Q: How can a binder grip a helical surface where greasy side chains lie among charged ones that are costly to pull from water?

A: That is the problem this site on bacterial RNA polymerase poses for a nanobody. The structures and effects discussed here are computed predictions, plausible but never measured.

Q: The target, possibly a single domain, is: MTKQESAALNMAKFIRAQSLLLLEKLDVLDLDEEATTCEQLHEAAETLYRRLETRFNDEEHQSDKSG

The starting nanobody is: QVQLQESGGGLVQPGGSLRLSCAASGFTFSEYRMYWVRQAPEKGLEWVSTISESGDKKYYKDSVKGRFTVSRDNAKNTLYLQMNSLKPEDAAQYYCAKVGPDDFIYFDLEELFAYRGQGTQVTVSS

Backbone model:
Amino acid sequence: MTKQESAALNMAKFIRAQSLLLLEKLDVLDLDEEATTCEQLHEAAETLYRRLETRFNDEEHQSDKSG
Amino acid sequence: QVQLQESGGGLVQPGGSLRLSCAASGFTFSEYRMYWVRQAPEKGLEWVSTISESGDKKYYKDSVKGRFTVSRDNAKNTLYLQMNSLKPEDAAQYYCAKVGPDDFIYFDLEELFAYRGQGTQVTVSS
Repeated sequence: MTKQESAALNMAKFIRAQSLLLLEKLDVLDLDEEATTCEQLHEAAETLYRRLETRFNDEEHQSDKSG
Repeated sequence: QVQLQESGGGLVQPGGSLRLSCAASGFTFSEYRMYWVRQAPEKGLEWVSTISESGDKKYYKDSVKGRFTVSRDNAKNTLYLQMNSLKPEDAAQYYCAKVGPDDFIYFDLEELFAYRGQGTQVTVSS
């Protein structure tokens, strides 16, 4: 995994965690519509992380297919 | 000291149901929003559900909406997850968790949910 790929994964992990913290803050503020949007944001962040994880693991596996 | 103990896992067939419980102690349970998270083999933690302090607001990951219901009993310091219409992709170790201090920066879900129990295993046979 390259340094740029590792950075993207780490940023995706961070965004995923922050979306749950933001959801909490919006809920405490009784901002229901915004909390619902943030719930969707977290789902998108999880999907993005998983897709990147798969892509970078598949690329590493295929580039090392001989050994 | 924060203690969380999950129970109620087991082996079910696809379409089956389970009810998970989480006994909490060492903190004022009613003052904390609570989380269910899960971990499948060779995967990282995944958020499943959140319930507000009073239990009046509930949030779910998209793939479990309509099938899972989170609830809490603040008088018994207990968190619940009713899991219906279980699918093979729901098989995981399930944890109840709380988040730590507000003024800390959490870089990933492992840090965010460091306060969690030992988990309870849910297995869905095909």

Numbering runs sequentially along each chain, without an antibody scheme. Does asparagine in place of the binder's Ser52 improve predicted binding?

A: Yes, and this variant becomes the parent sequence, the base for further swaps. Both side chains only graze target Asp27 from CDR2, so local contacts don't explain the gain.

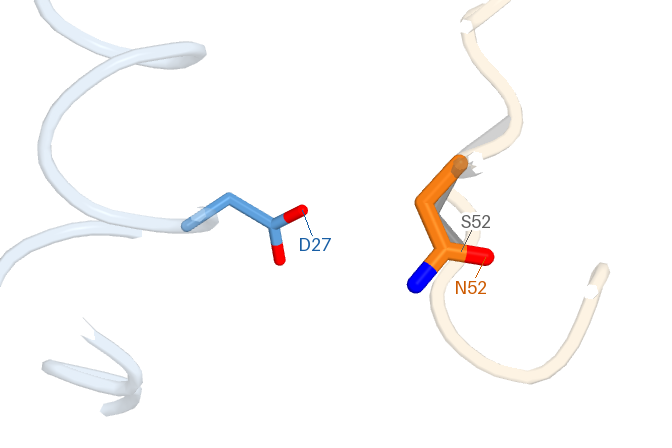
Asparagine (orange) in place of Ser52 (gray), with target Asp27 (blue). The close-ups each come from a single predicted structure, whose polar contacts are dashed; the text counts only contacts that most of the models share.

Q: Characterise the effect of methionine in place of Phe113.

A: Unfavourable: predicted binding suffers. The CDR3 ring rests against target Leu20, which methionine hardly reaches, probably weakening a hydrophobic contact.

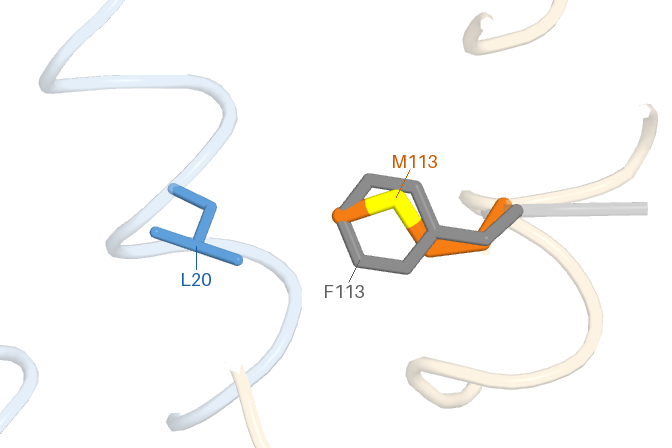
Methionine in place of Phe113, with target Leu20.

Q: Briefly: tyrosine in place of Leu109?

A: It greatly impairs modelled binding. This CDR3 tyrosine keeps contact with target Arg16 and hydrogen-bonds to target His42 and Glu46, but leaves target Ala17. Binder Tyr59, Tyr60 and Lys61 also lose contacts, suggesting that the larger ring disturbs the fit in this parent sequence.

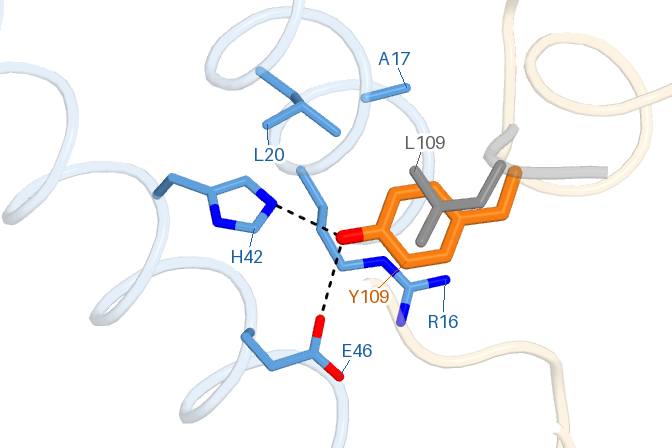
Tyrosine in place of Leu109, with target Arg16, Ala17, His42 and Glu46.

Q: Do aspartate in place of Ser54, glycine in place of Phe107 and serine in place of Asp108 impair binding?

A: Yes, predicted binding is severely impaired. In CDR3, glycine trades packing against target Phe14 for a backbone hydrogen bond, and serine loosens contact with target Lys13. Position 54 in CDR2 has no lasting contact either way. No single swap can be blamed.

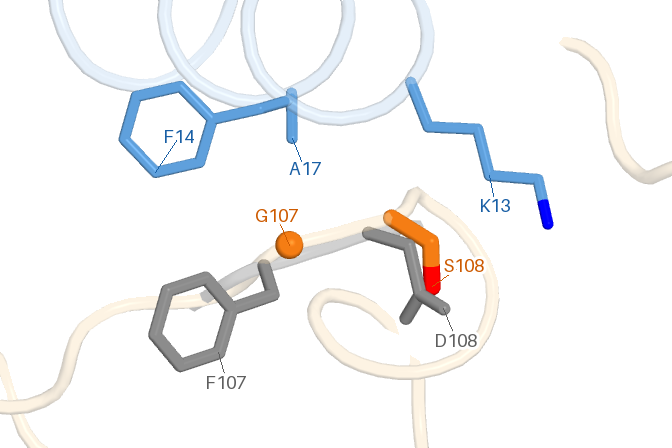
Glycine and serine in place of Phe107 and Asp108, with target Lys13, Phe14 and Ala17.

Q: With aspartate in place of Tyr106 and isoleucine in place of Phe107, does the variant retain less affinity than the parent sequence?

A: Yes, it is predicted to retain far less. Position 106 loses its backbone hydrogen bond to target Gln18, position 107 shifts from target Phe14 to Ala17, and binder Asp102 loses its salt bridge to target Lys25. Together the swaps may unseat CDR3.

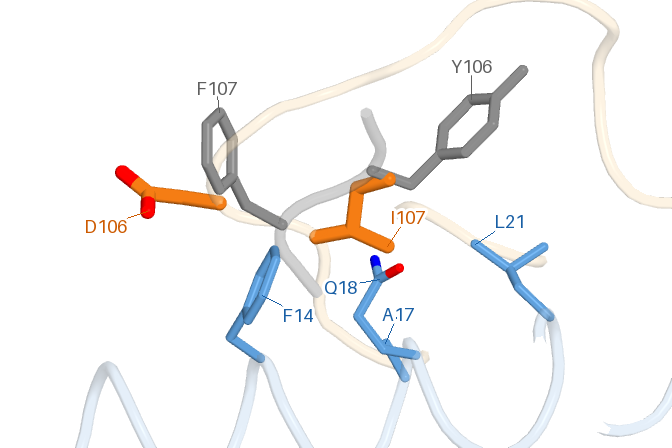
Aspartate and isoleucine in place of Tyr106 and Phe107, with target Phe14, Ala17, Gln18 and Leu21.

Q: Up, down or flat: binding with leucine in place of Tyr35, leucine in place of Asp102 and asparagine in place of Phe107?

A: Sharply down, as modelled. Leu102 in CDR3 meets target Leu21 and Glu24 but gives up the salt bridge to target Lys25. Asn107 merely brushes target Phe14, and position 35 in CDR1 stays marginal. The losses apparently outweigh the new packing.

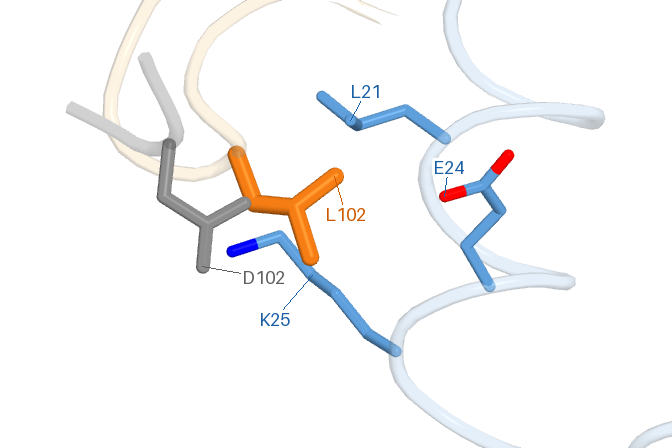
Leucine in place of Asp102, with target Leu21, Glu24 and Lys25.

Q: Does valine in place of Lys57 improve binding?

A: No, it makes predicted binding much worse. This CDR2 lysine forms salt bridges with target Asp27, Asp30 and Asp32. Valine still touches target Asp27 but offers that acidic cluster no countercharge.

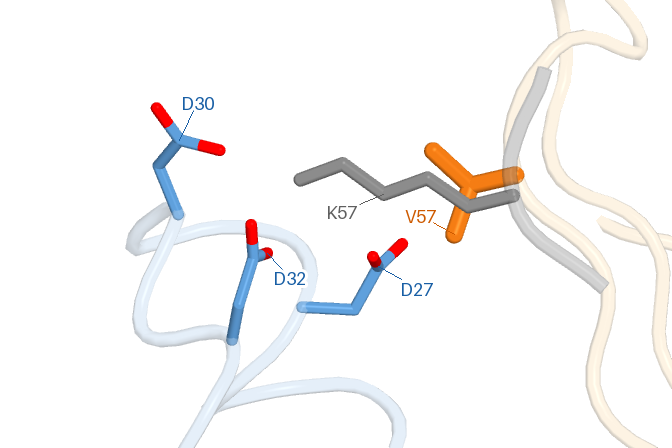
Valine in place of Lys57, with target Asp27, Asp30 and Asp32.

Q: Characterise the combined effect of phenylalanine in place of Arg33, asparagine in place of Val99 and tyrosine in place of Leu109.

A: Favourable: computed binding improves, and all three enter the parent sequence. Phe33 in CDR1 gives up a salt bridge to target Asp27 but extends its packing to target Val28. Asn99 in CDR3 hydrogen-bonds to target Glu24. Tyr109 again bonds to target His42 and Glu46, now without leaving target Ala17. Since tyrosine alone fares badly, its value seems to depend on its companions.

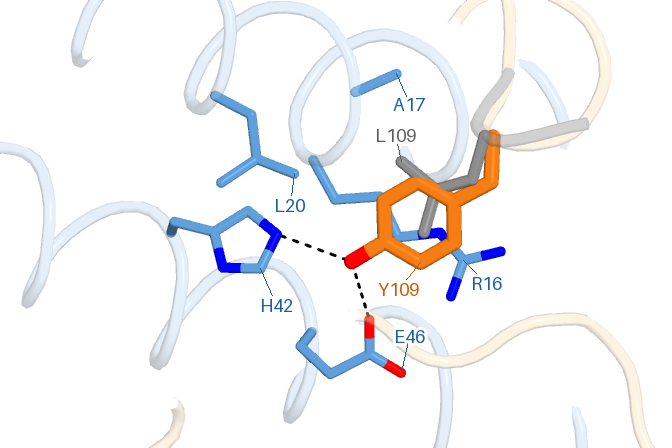
Tyrosine in place of Leu109, with target Arg16, Ala17, His42 and Glu46.

Q: Briefly: methionine in place of Tyr59?

A: It badly impairs predicted binding. The CDR2 tyrosine lies across target Leu23, Asp27, Ala35 and Glu39, hydrogen-bonding to that aspartate. Methionine, lacking the broad ring and hydroxyl, keeps only target Leu23.

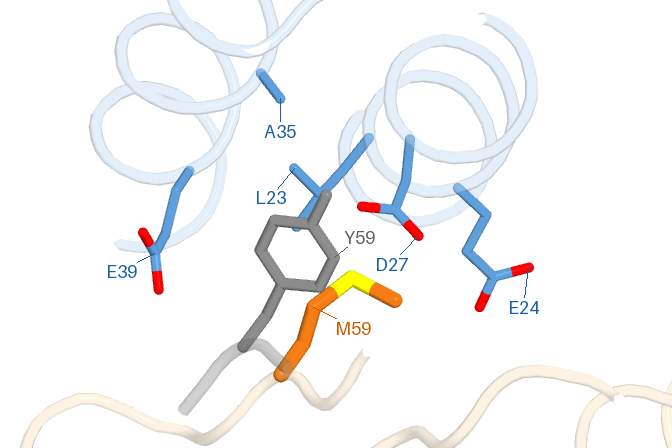
Methionine in place of Tyr59, with target Leu23, Asp27, Ala35 and Glu39.

Q: Do proline in place of Ile105 and serine in place of Asp108 impair binding?

A: Yes, modelled binding is impaired. These CDR3 positions lose their packing against target Phe14 and Lys13, and binder Phe107 loses its backbone hydrogen bond. Proline may constrain the loop, though its effect isn't isolated.

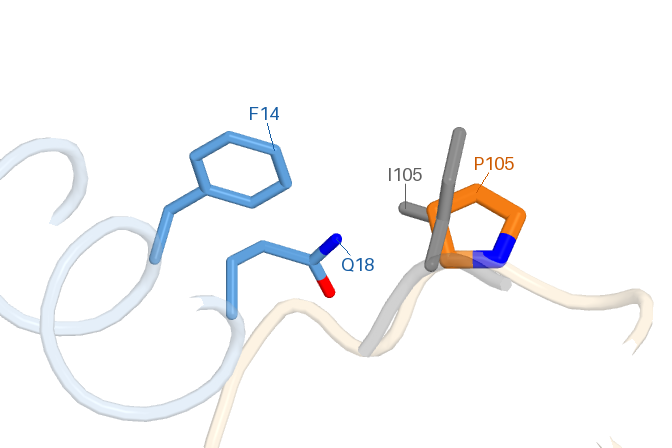
Proline in place of Ile105, with target Phe14 and Gln18.

Q: Does the variant with leucine in place of Phe113 retain less affinity?

A: Yes, its expected affinity is lower. Leucine is hydrophobic too, but apparently too short to stay against target Leu20.

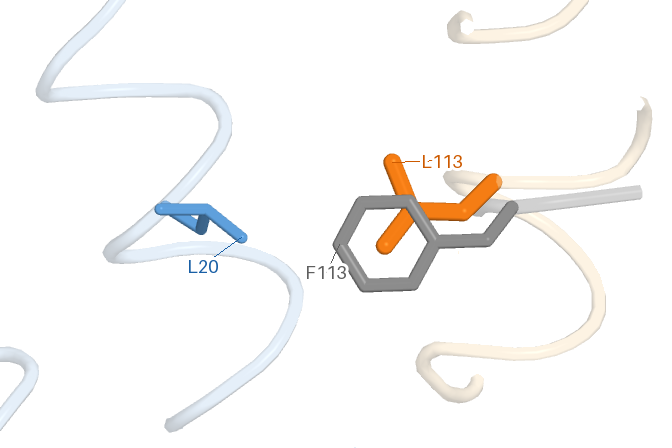
Leucine in place of Phe113, with target Leu20.

Q: Up, down or flat: binding with leucine in place of Phe33?

A: Far down, by prediction. Leucine keeps target Glu24 but loses target Asp27 and Val28, suggesting that the ring's breadth matters.

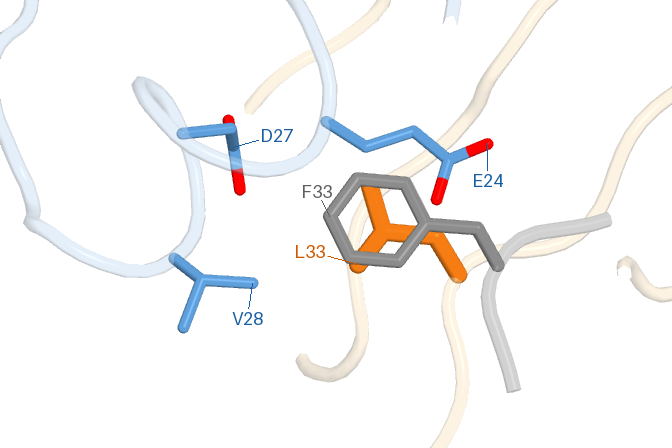
Leucine in place of Phe33, with target Glu24, Asp27 and Val28.

Q: Does methionine in place of Phe113 improve binding in the current parent sequence?

A: No, predicted binding is worse here too. The flexible chain again only skims target Leu20, where the ring sits snugly.

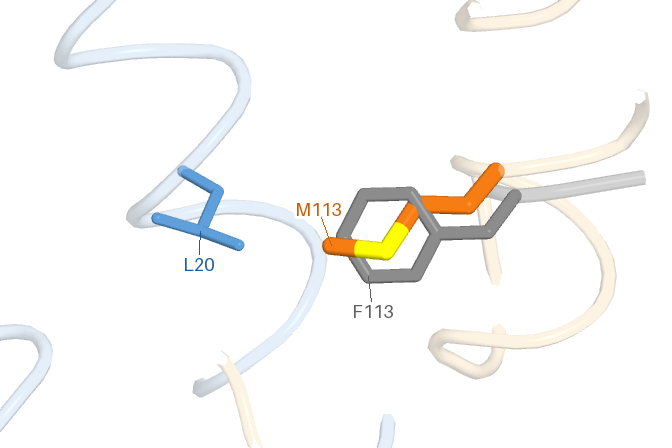
Methionine in place of Phe113, with target Leu20.

Q: Characterise the effect of glutamate in place of Lys57.

A: Strongly unfavourable: computed binding suffers. The salt bridges to target Asp30 and Asp32 vanish, and a negative charge sits near target Asp27 and Asp32, probably repelling them.

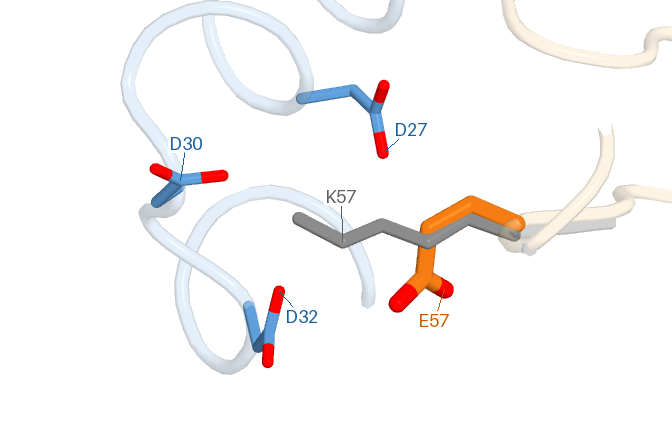
Glutamate in place of Lys57, with target Asp27, Asp30 and Asp32.

Q: Briefly: arginine back in place of Phe33?

A: It greatly impairs predicted binding. Arginine forms a salt bridge with target Glu24 but loses packing against target Asp27 and Val28, while binder Asn52 loses its hydrogen bond to that aspartate. Coverage seems to matter more than charge here.

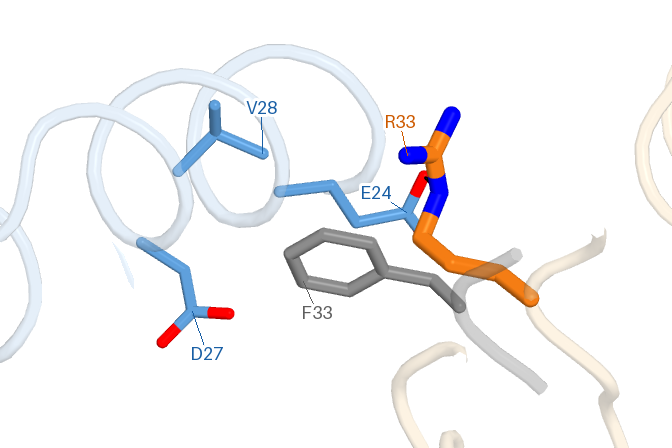
Arginine in place of Phe33, with target Glu24, Asp27 and Val28.

Q: Does arginine in place of Phe107 impair binding?

A: No; modelled binding is left roughly intact, and the parent sequence keeps phenylalanine. Packing against target Phe14 goes, but the backbone hydrogen bond to it survives. The ring therefore seems dispensable here, which cautions against blaming the earlier combined swaps on its loss alone.

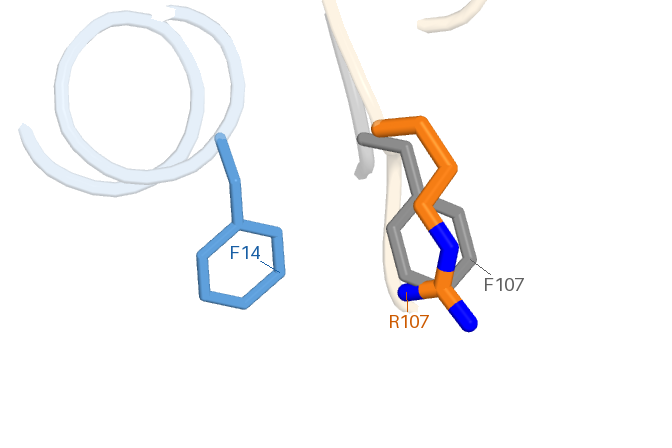
Arginine in place of Phe107, with target Phe14.

Q: With arginine in place of Tyr35 and valine in place of Tyr106, does the variant retain less affinity?

A: No, it is predicted to hold more, and both swaps are kept. Arg35 turns a hydrogen bond with target Glu24 into a salt bridge. Val106 preserves the backbone bond to target Gln18 and contact with target Leu21, while adding target Ala17. Either or both could account for the gain.

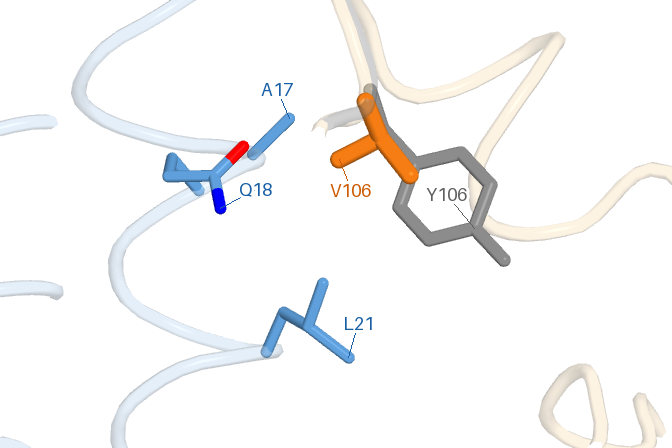
Valine in place of Tyr106, with target Ala17, Gln18 and Leu21.

Q: Which design comes out best overall?

A: That last variant, carrying Phe33, Arg35, Asn52, Asn99, Val106 and Tyr109. Its predicted binding is far better than the starting nanobody's, and its interface is modelled with confidence.

Its sequence is: QVQLQESGGGLVQPGGSLRLSCAASGFTFSEYFMRWVRQAPEKGLEWVSTINESGDKKYYKDSVKGRFTVSRDNAKNTLYLQMNSLKPEDAAQYYCAKNGPDDFIVFDYEELFAYRGQGTQVTVSS

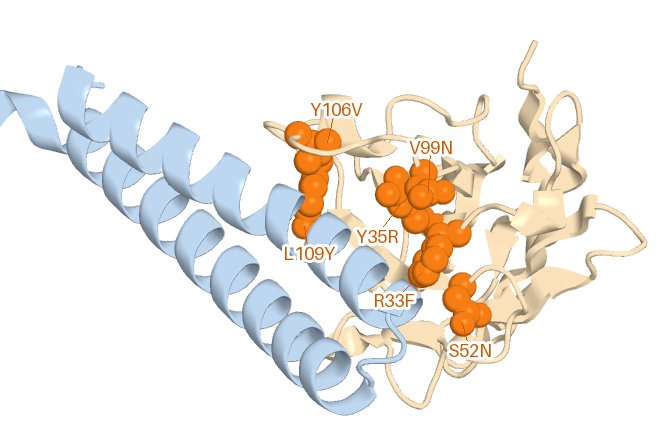
The final complex, with the target pale blue, the binder pale orange and side chains that differ from the start as orange spheres.

Q: What does this target want from a binder?

A: The predictions favour aromatic rings at binder position 33, over target Glu24, Asp27 and Val28; at 59, where tyrosine spans target Leu23 and Glu39; and at 113, where both replacements lose hold of target Leu20. They favour lysine at 57, facing the target's aspartate cluster, and asparagine at 52.

With support only from combined swaps, they also favour arginine at 35 beside target Glu24, valine at 106, and tyrosine at 109 when accompanied by Phe33 and Asn99. CDR3 appears best with its backbone bonded to target Phe14 and Gln18, although position 107 tolerates arginine.

They disfavour removing or reversing the charge at 57, replacing the key rings with aliphatic chains, and trading the ring at 33 for a positive charge merely because the target is acidic nearby.